# Variants of a minibinder against RimI

The target was the ribosomal protein S18 acetylase RimI.

Target sequence: MSSRVPEREARSTGRPVIRRALISDAETLGVIGPAAYAAAYADLWDDGAELARQLDTFGAAAFAELLRRSDARVWVSEMEGSLVGFLTMIVGAANPITREPNGAEIPRIYILPGAQHLGLGRQLLEAAIAEAVDENLTHVWLDVMASADWARSAYLKWGFAELGSKVFGRSVKTGRSDMVVLIKRLPRG

Starting binder sequence: MPSPYERARRAHRGFLQWRAQILRDILDDRPPAPGAAEWYRVFAQAYSRATLRRHLAILERQIAFLS

Folding the sequences together gives this model.
Amino acid sequence: MSSRVPEREARSTGRPVIRRALISDAETLGVIGPAAYAAAYADLWDDGAELARQLDTFGAAAFAELLRRSDARVWVSEMEGSLVGFLTMIVGAANPITREPNGAEIPRIYILPGAQHLGLGRQLLEAAIAEAVDENLTHVWLDVMASADWARSAYLKWGFAELGSKVFGRSVKTGRSDMVVLIKRLPRG
Amino acid sequence: MPSPYERARRAHRGFLQWRAQILRDILDDRPPAPGAAEWYRVFAQAYSRATLRRHLAILERQIAFLS
Repeated sequence: MSSRVPEREARSTGRPVIRRALISDAETLGVIGPAAYAAAYADLWDDGAELARQLDTFGAAAFAELLRRSDARVWVSEMEGSLVGFLTMIVGAANPITREPNGAEIPRIYILPGAQHLGLGRQLLEAAIAEAVDENLTHVWLDVMASADWARSAYLKWGFAELGSKVFGRSVKTGRSDMVVLIKRLPRG
Repeated sequence: MPSPYERARRAHRGFLQWRAQILRDILDDRPPAPGAAEWYRVFAQAYSRATLRRHLAILERQIAFLS
């Protein structure tokens, strides 16, 4: 049967959608989050018990709690109903280099490997930045492992600037604990 | 000629299927497939068998959306 709205149907069957996460997404995020993290960073870790503890921070209970926080904002990207990525933002988290108020941290942006290279990371970030502007925030900031050249390059292309460095607070492979702090200033900020 | 979205859809489905197979192998006490040993070990260490079964069910639903 041909579509009554061909353009919309073609877009919905092929094009991923960005939306705010719902509490009902928490269980799926608890599966997708660990898979996305492990795909990106599993080889950073020597100690499997420490990696398992890191993966617990992406569990269904953790996402459900996050979704209830008044200072948290969460977006998902989905492909025909299947979640392919997410972004978290924490309003009011002070920038660790400048200690500047009135910003937001973006601690997590993850896209599953099969859905990468469609610009979904940028689209999630654009949604978060639009919300930060609407809330009158002056900047967004994040940190990333210094060794993650792919991520650093992407953020620079997306208008972030490097501010400085810090040390990752969990036990990882020797020499792999340096992080770079990045900032994007928002209009009127 | 598949579009970029159709290629990504197939790749995403394949990744989820591969991930689900790792969980099945853990739950059935089978050794990991080639190339899956690290993920197998990490997820077997991180999750109880009840949690692994729940994760598998969720993955299967996520895959079904892409059928």

All structures and outcomes here were predicted by computation, and none was measured in an experiment.

## 1. A11R

The edit A11R, in the binder's first helix, was predicted to boost binding. Alanine had rested against G114 in a target loop. Arginine kept that contact and added a hydrogen bond to the G114 backbone, although binder R9 stopped packing against target E80. Glycine leaves its backbone accessible to a long polar side chain, and the added bond may explain the gain. This variant became the best design so far.

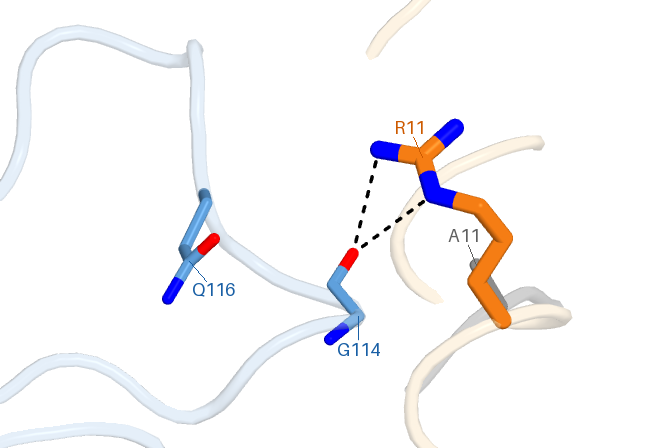
A11R near target G114 and Q116, with the old side chain in gray, the new one in orange and target residues in blue. Dashes in these pictures mark polar contacts in a single prediction; the text counts only contacts that most of the models share.

## 2. A8G+L16A+R19D

The combination A8G+L16A+R19D, all in helix 1, was strongly disfavored by the calculation and was dropped. Binder A8 had sat against target L118. Binder L16 had only grazed target S82 and L112, as binder R19 had target V31 and A35.

The variant could not be placed reliably on the target, so its contacts were unknown. Glycine tends to destabilize a helix, alanine offers less nonpolar bulk than leucine, and aspartate reverses arginine's charge. Any of these could have contributed.

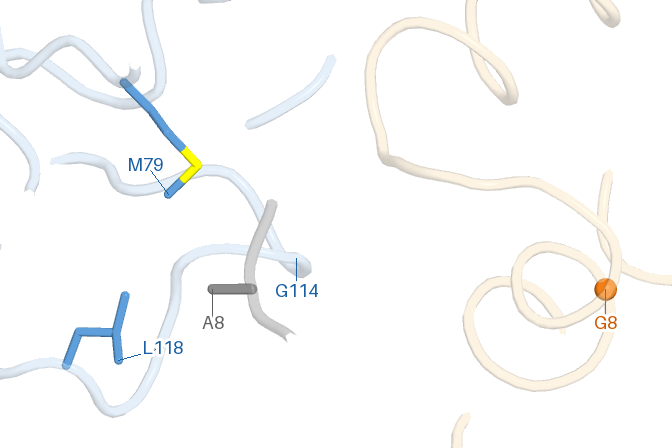
A8G with target M79, G114 and L118, the variant superimposed on the earlier design's pose.

## 3. F43Y

F43Y, in helix 2, made a much poorer predicted binder, and phenylalanine stayed. Its ring had lain against target L55, whereas tyrosine found no consistent partner. Binder H12 and the backbone of binder Q62 both lost hydrogen bonds to target S82, and binder F15 left target L112. A new bond from binder R19 to the target V31 backbone did not compensate.

Tyrosine adds only a hydroxyl, but that group is costly to bury without a partner. It may have fitted poorly in nonpolar surroundings and unsettled the other helices.

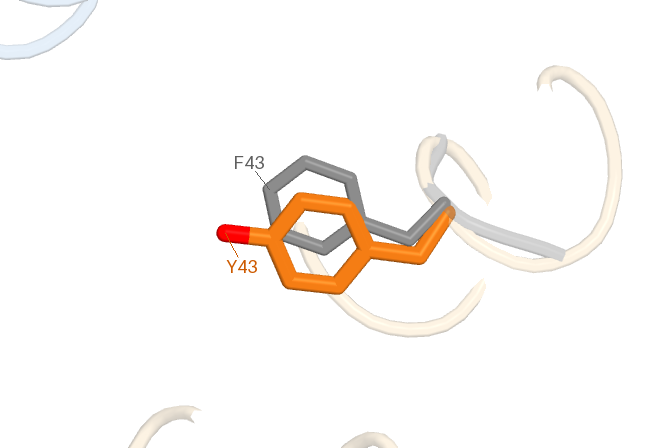
F43Y with the old binder superimposed on the new pose, and no target residue near enough to be drawn.

## 4. P2A+Q45L+Q62E

Together, P2A+Q45L+Q62E were expected to hurt, and they were not kept. Binder position 2, in the opening loop, had no lasting target contact with either residue. In helix 2, Q45 had touched target A49, and leucine touched neighboring G48 instead.

In helix 3, E62 kept glutamine's packing against target T28 and its side-chain hydrogen bonds to target S82 and the L83 backbone. It also packed against S82, but its own backbone no longer bonded to that residue. Binder R19 gained contacts with target V31 and A35. The lost bond or the cost of partly burying a charge could explain the decline, though Q62E was not tried alone.

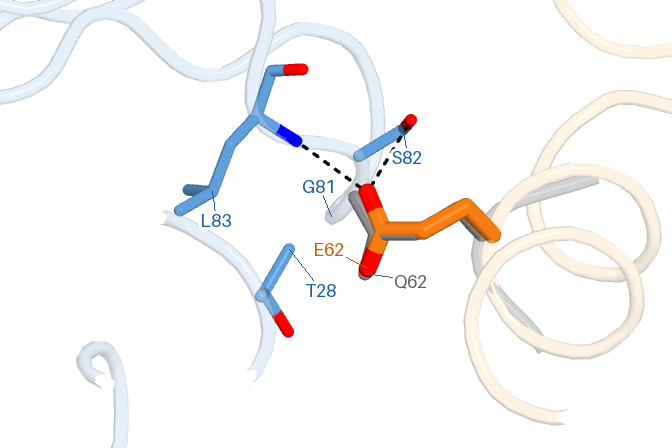
Q62E among target T28, G81, S82 and L83.

## 5. A8S+W39L+H55L

A8S+W39L+H55L, one edit in each helix, was predicted to diminish binding sharply and was set aside. Previously, binder A8 had met target L118, binder W39 had spread across target A35, A38 and A39, and binder H55 had leaned on target V31.

No trustworthy bound arrangement emerged for the variant. A polar serine might suit L118 poorly, and leucine cannot cover as much of an alanine patch as tryptophan, but the effects could not be separated.

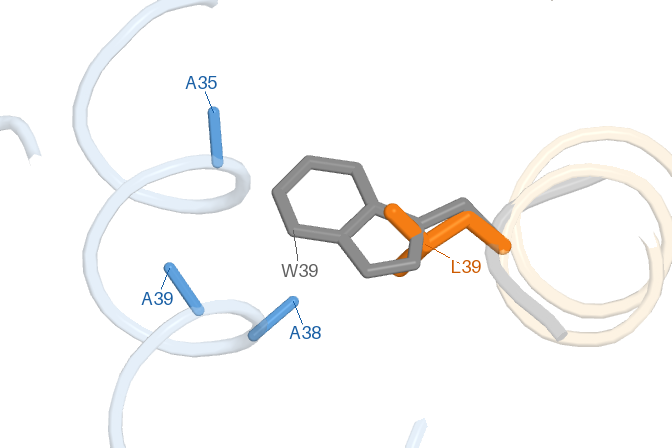
W39L with target A35, A38 and A39, the variant superimposed on the earlier design's pose.

## 6. R11E+R19L+F65K

R11E+R19L+F65K made a much better predicted binder and became the best design so far. Near the end of helix 3, K65 preserved phenylalanine's packing against target G81 and S82 and added a hydrogen bond to the G81 backbone. Lysine suits such a site because its carbon chain can lie along the surface while its amine reaches a carbonyl.

In helix 1, E11 still touched target G114 but gave up arginine's hydrogen bond, and L19 only brushed target A35. Binder Y5 exchanged its contact with target L118 for packing against M79 and a hydrogen bond to E80, while binder R9 regained its packing against E80. Closer engagement of the target's M79 to S82 stretch plausibly drove the gain, but no single edit could be credited.

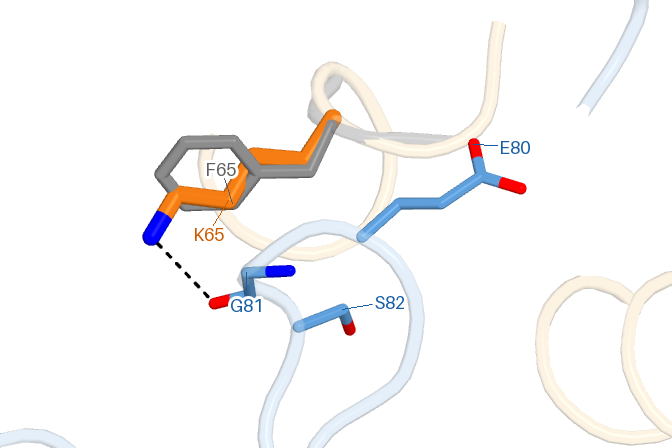
F65K beside target E80, G81 and S82.

## 7. Y47F

Y47F, in the binder loop after helix 2, was predicted to be harmless but brought no advantage, so it was not adopted. Tyrosine had made only glancing contact with target P34 and L55. Phenylalanine settled against P34, as did binder F43, and binder A46 reached L55. The hydroxyl therefore seemed dispensable, and the extra nonpolar contacts did not translate into a computed benefit.

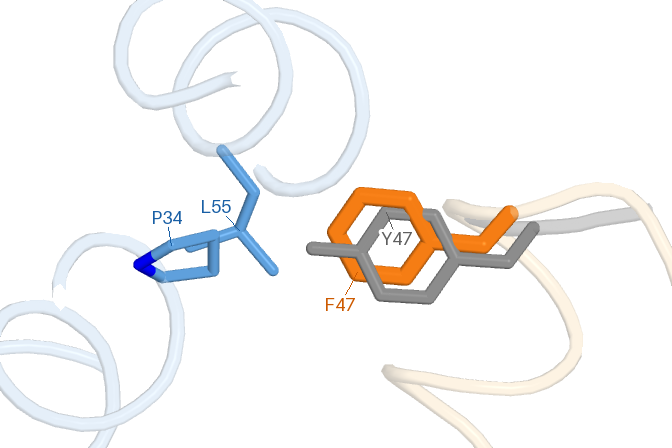
Y47F near target P34 and L55.

## 8. W39L+A46V+H55F

The calculation neither favored nor disfavored W39L+A46V+H55F, and the best design so far was unchanged. Binder L39 retained only A38 of the target's alanine patch. The larger V46 kept target A52 and added L55, while F55 met target V31 as histidine had.

Elsewhere, binder H12 bonded to the target L83 backbone, binder E38 and F43 picked up target A42 and P34 respectively, and binder F15 lost target A35. The gains may have offset the losses. W39L was tolerated in this setting, which cautioned against blaming it alone for variant 5.

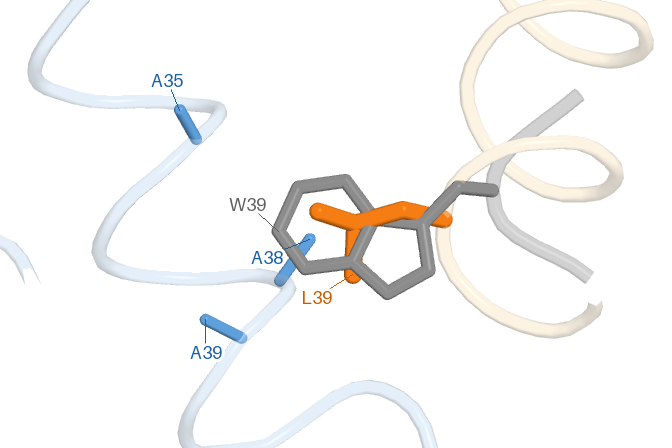
W39L facing target A35, A38 and A39.

## 9. Y47L

Y47L was predicted to be harmful and was discarded. Leucine lost even the light touch that tyrosine had on target P34 and L55. In helix 2, V42 and A46 also came away from target L51 and A52 respectively, although binder W39, F43 and L66 gained contacts with target A42, P34 and M79 in turn. Since phenylalanine had been tolerated here, an aromatic ring at position 47 may help keep helix 2 seated.

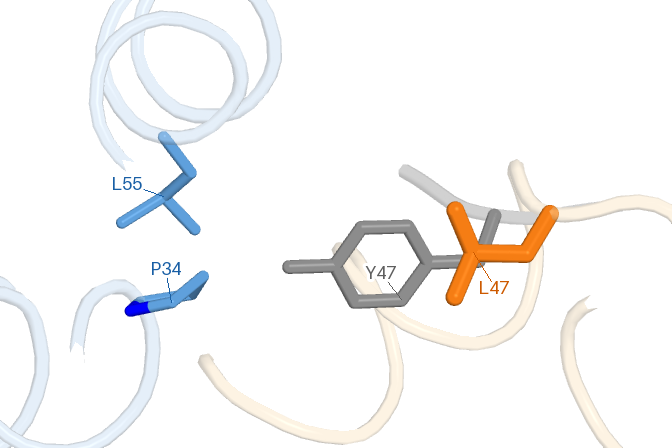
Y47L near target P34 and L55.

## 10. A8M+E11D+L66A

A8M+E11D+L66A was expected to hurt greatly and was not carried forward. Binder A8 had fitted against target L118, but methionine only skimmed target G114. Shortening binder E11 to aspartate weakened its contact with G114, and A66 scarcely reached target S82, where leucine had packed.

The binder shifted on the target. Its H12 formed a backbone-to-backbone hydrogen bond with G114, while its Y5 lost target G14, R15 and P16. One reading was that methionine was too large for the space and displaced helix 1, though the other edits may have shared the cost.

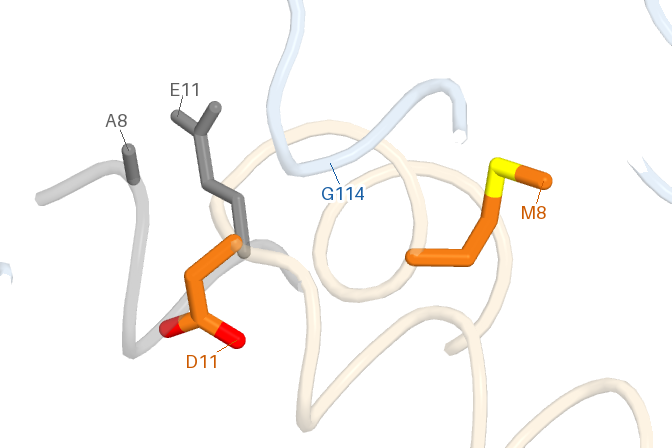
A8M and E11D with target G114, the old binder superimposed on the new pose.

## 11. Y5E+E11A+F15Y

With Y5E+E11A+F15Y, the design became a poorer predicted binder, so none of these edits was kept. Binder Y5 had covered target G14, R15, P16 and M79 and hydrogen-bonded to E80. Glutamate made only faint contacts in that area.

Binder A11 still met target G114, and Y15 held target L112 and P113 but lost A35. Binder R9 stopped packing against target M79 and E80, while binder H12 and L66 gained contacts with target L83 and M79 respectively. Removing the broad ring at position 5 was a likely cause, though it was not isolated.

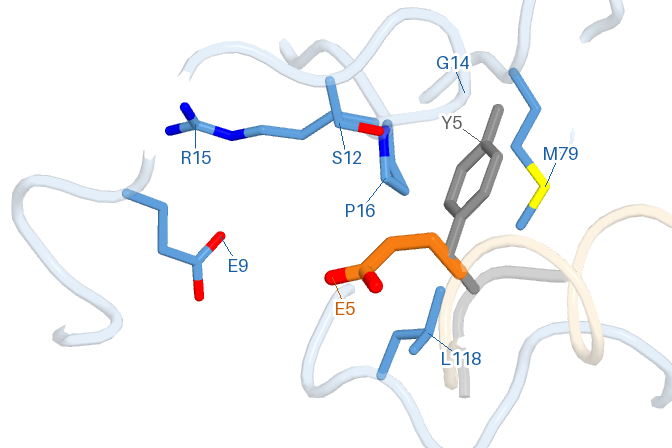
Y5E with nearby target residues, including G14, R15, P16, M79 and L118.

## 12. S67F

S67F, at the binder's C terminus, was expected neither to help nor to hurt, and serine was retained. Serine had lightly touched target R8, while phenylalanine found no stable place on the target. Binder R9 lost its packing and salt bridge with target E80 at no evident cost, suggesting that this charge pair was not essential.

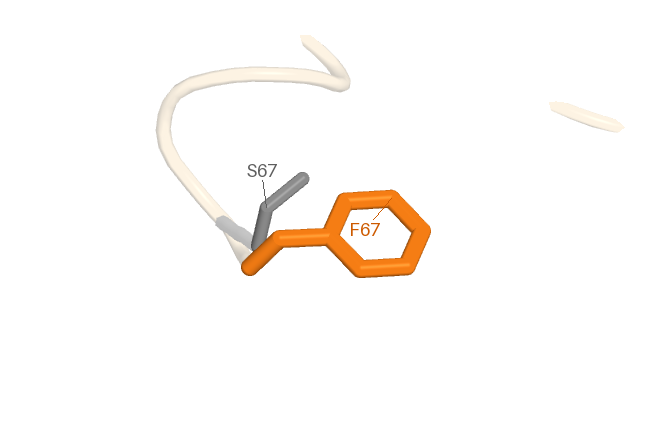
S67F, with no target residue close enough to be shown.

## 13. H55N

Predicted binding stayed about level with H55N, which was not taken forward. Asparagine lay against target V31 just as histidine had. Phenylalanine had made the same contact in variant 8, so this helix 3 position appeared to accept side chains of quite different size and polarity.

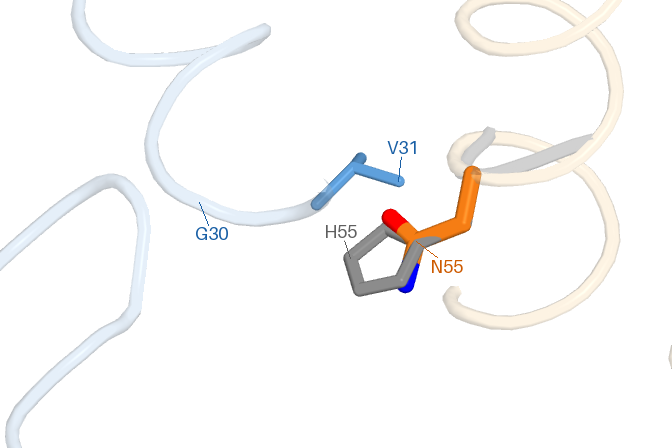
H55N beside target G30 and V31.

## 14. Q45R

Q45R was predicted to be neutral, leaving the best design so far in place. Glutamine had rested on target G48, and the longer arginine extended to A49 as well. It formed no salt bridge or hydrogen bond with the target, which may be why the added charge earned nothing.

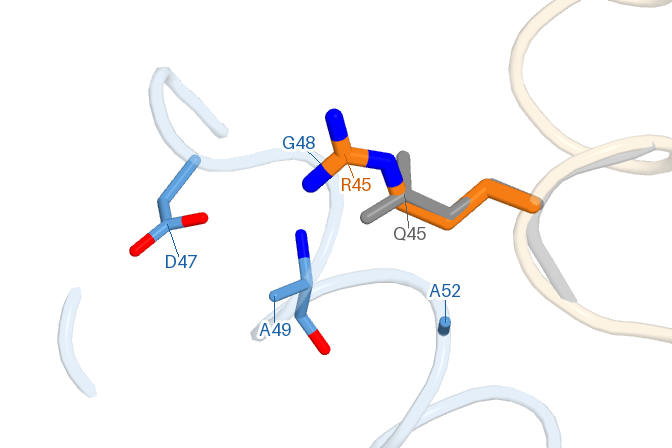
Q45R near target D47, G48, A49 and A52.

## 15. Q62R

The calculation strongly disfavored Q62R, and glutamine stayed. Arginine still touched target T28 and hydrogen-bonded to S82, against which it now also packed. However, the bond to the target L83 backbone disappeared, as did the one from the binder's own backbone to S82.

Arginine bonded instead to the backbone of target G81, while binder K65 lost its bond there and its packing against G81 and S82. New contacts from binder Y5 and H12 did not make up the difference. The longer side chain seemed to overshoot glutamine's site and displace the similarly charged K65.

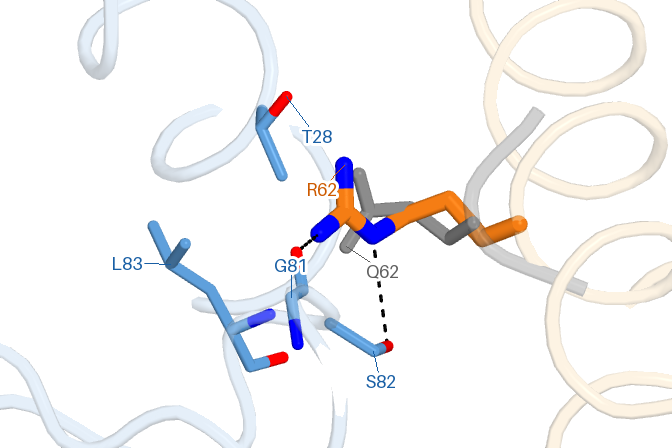
Q62R among target T28, G81, S82 and L83.

## 16. E11K+L59P+S67M

E11K+L59P+S67M was predicted to be very harmful and was rejected. Binder K11 kept the contact with target G114, and M67 had no persistent partner. Binder L59 had packed against target V31, which proline hardly reached. Further along helix 3, K65 lost its packing against target S82 as Q62 gained it.

Proline lacks the amide hydrogen needed for helical hydrogen bonding, so distortion of helix 3 was the most plausible explanation, although L59P was not examined alone.

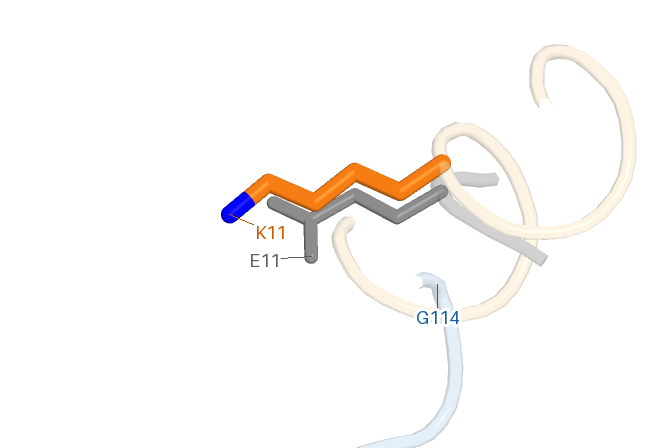
E11K beside target G114.

## The resulting design

The best design overall was variant 6, which differed from the start by A11E+R19L+F65K. It was a much better predicted binder than the starting design, and its interface was modelled with confidence.

Final binder sequence: MPSPYERARREHRGFLQWLAQILRDILDDRPPAPGAAEWYRVFAQAYSRATLRRHLAILERQIAKLS

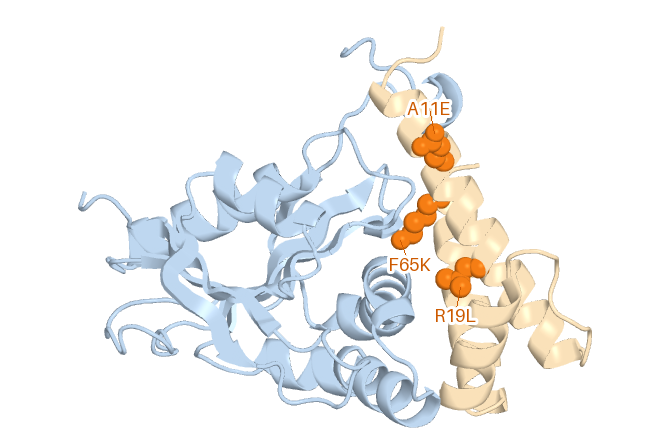
The whole final complex, with the target in pale blue, the binder in pale orange and the side chains that differ from the start as orange spheres.

## What this target wants from a binder

The predictions favored polar side chains of suitable length along target G81, S82 and L83. Binder H12 bonded to S82, Q62 to S82 and the L83 backbone, and K65 to the G81 backbone. Lysine arrived together with E11 and L19, so its individual benefit remained an inference. At position 62, arginine was strongly disfavored alone, and glutamate was disfavored in combination.

Around these bonds, the favored design relied on aromatic and nonpolar packing. Binder Y5 covered target G14 to P16 and M79, binder F15 met target A35, L112 and P113, and the small binder A8 fitted against target L118. Binder W39, V42 and A46 lay along target helices, while binder I58 and L59 met target V31. The calculation also preferred phenylalanine to tyrosine at binder position 43, and an aromatic ring to leucine at 47.

Binder positions 45, 55 and 67 each tolerated a single edit without predicted gain. On the weaker evidence of combined edits, the predictions argued against removing the ring at position 5, replacing alanine at 8 and putting proline inside helix 3.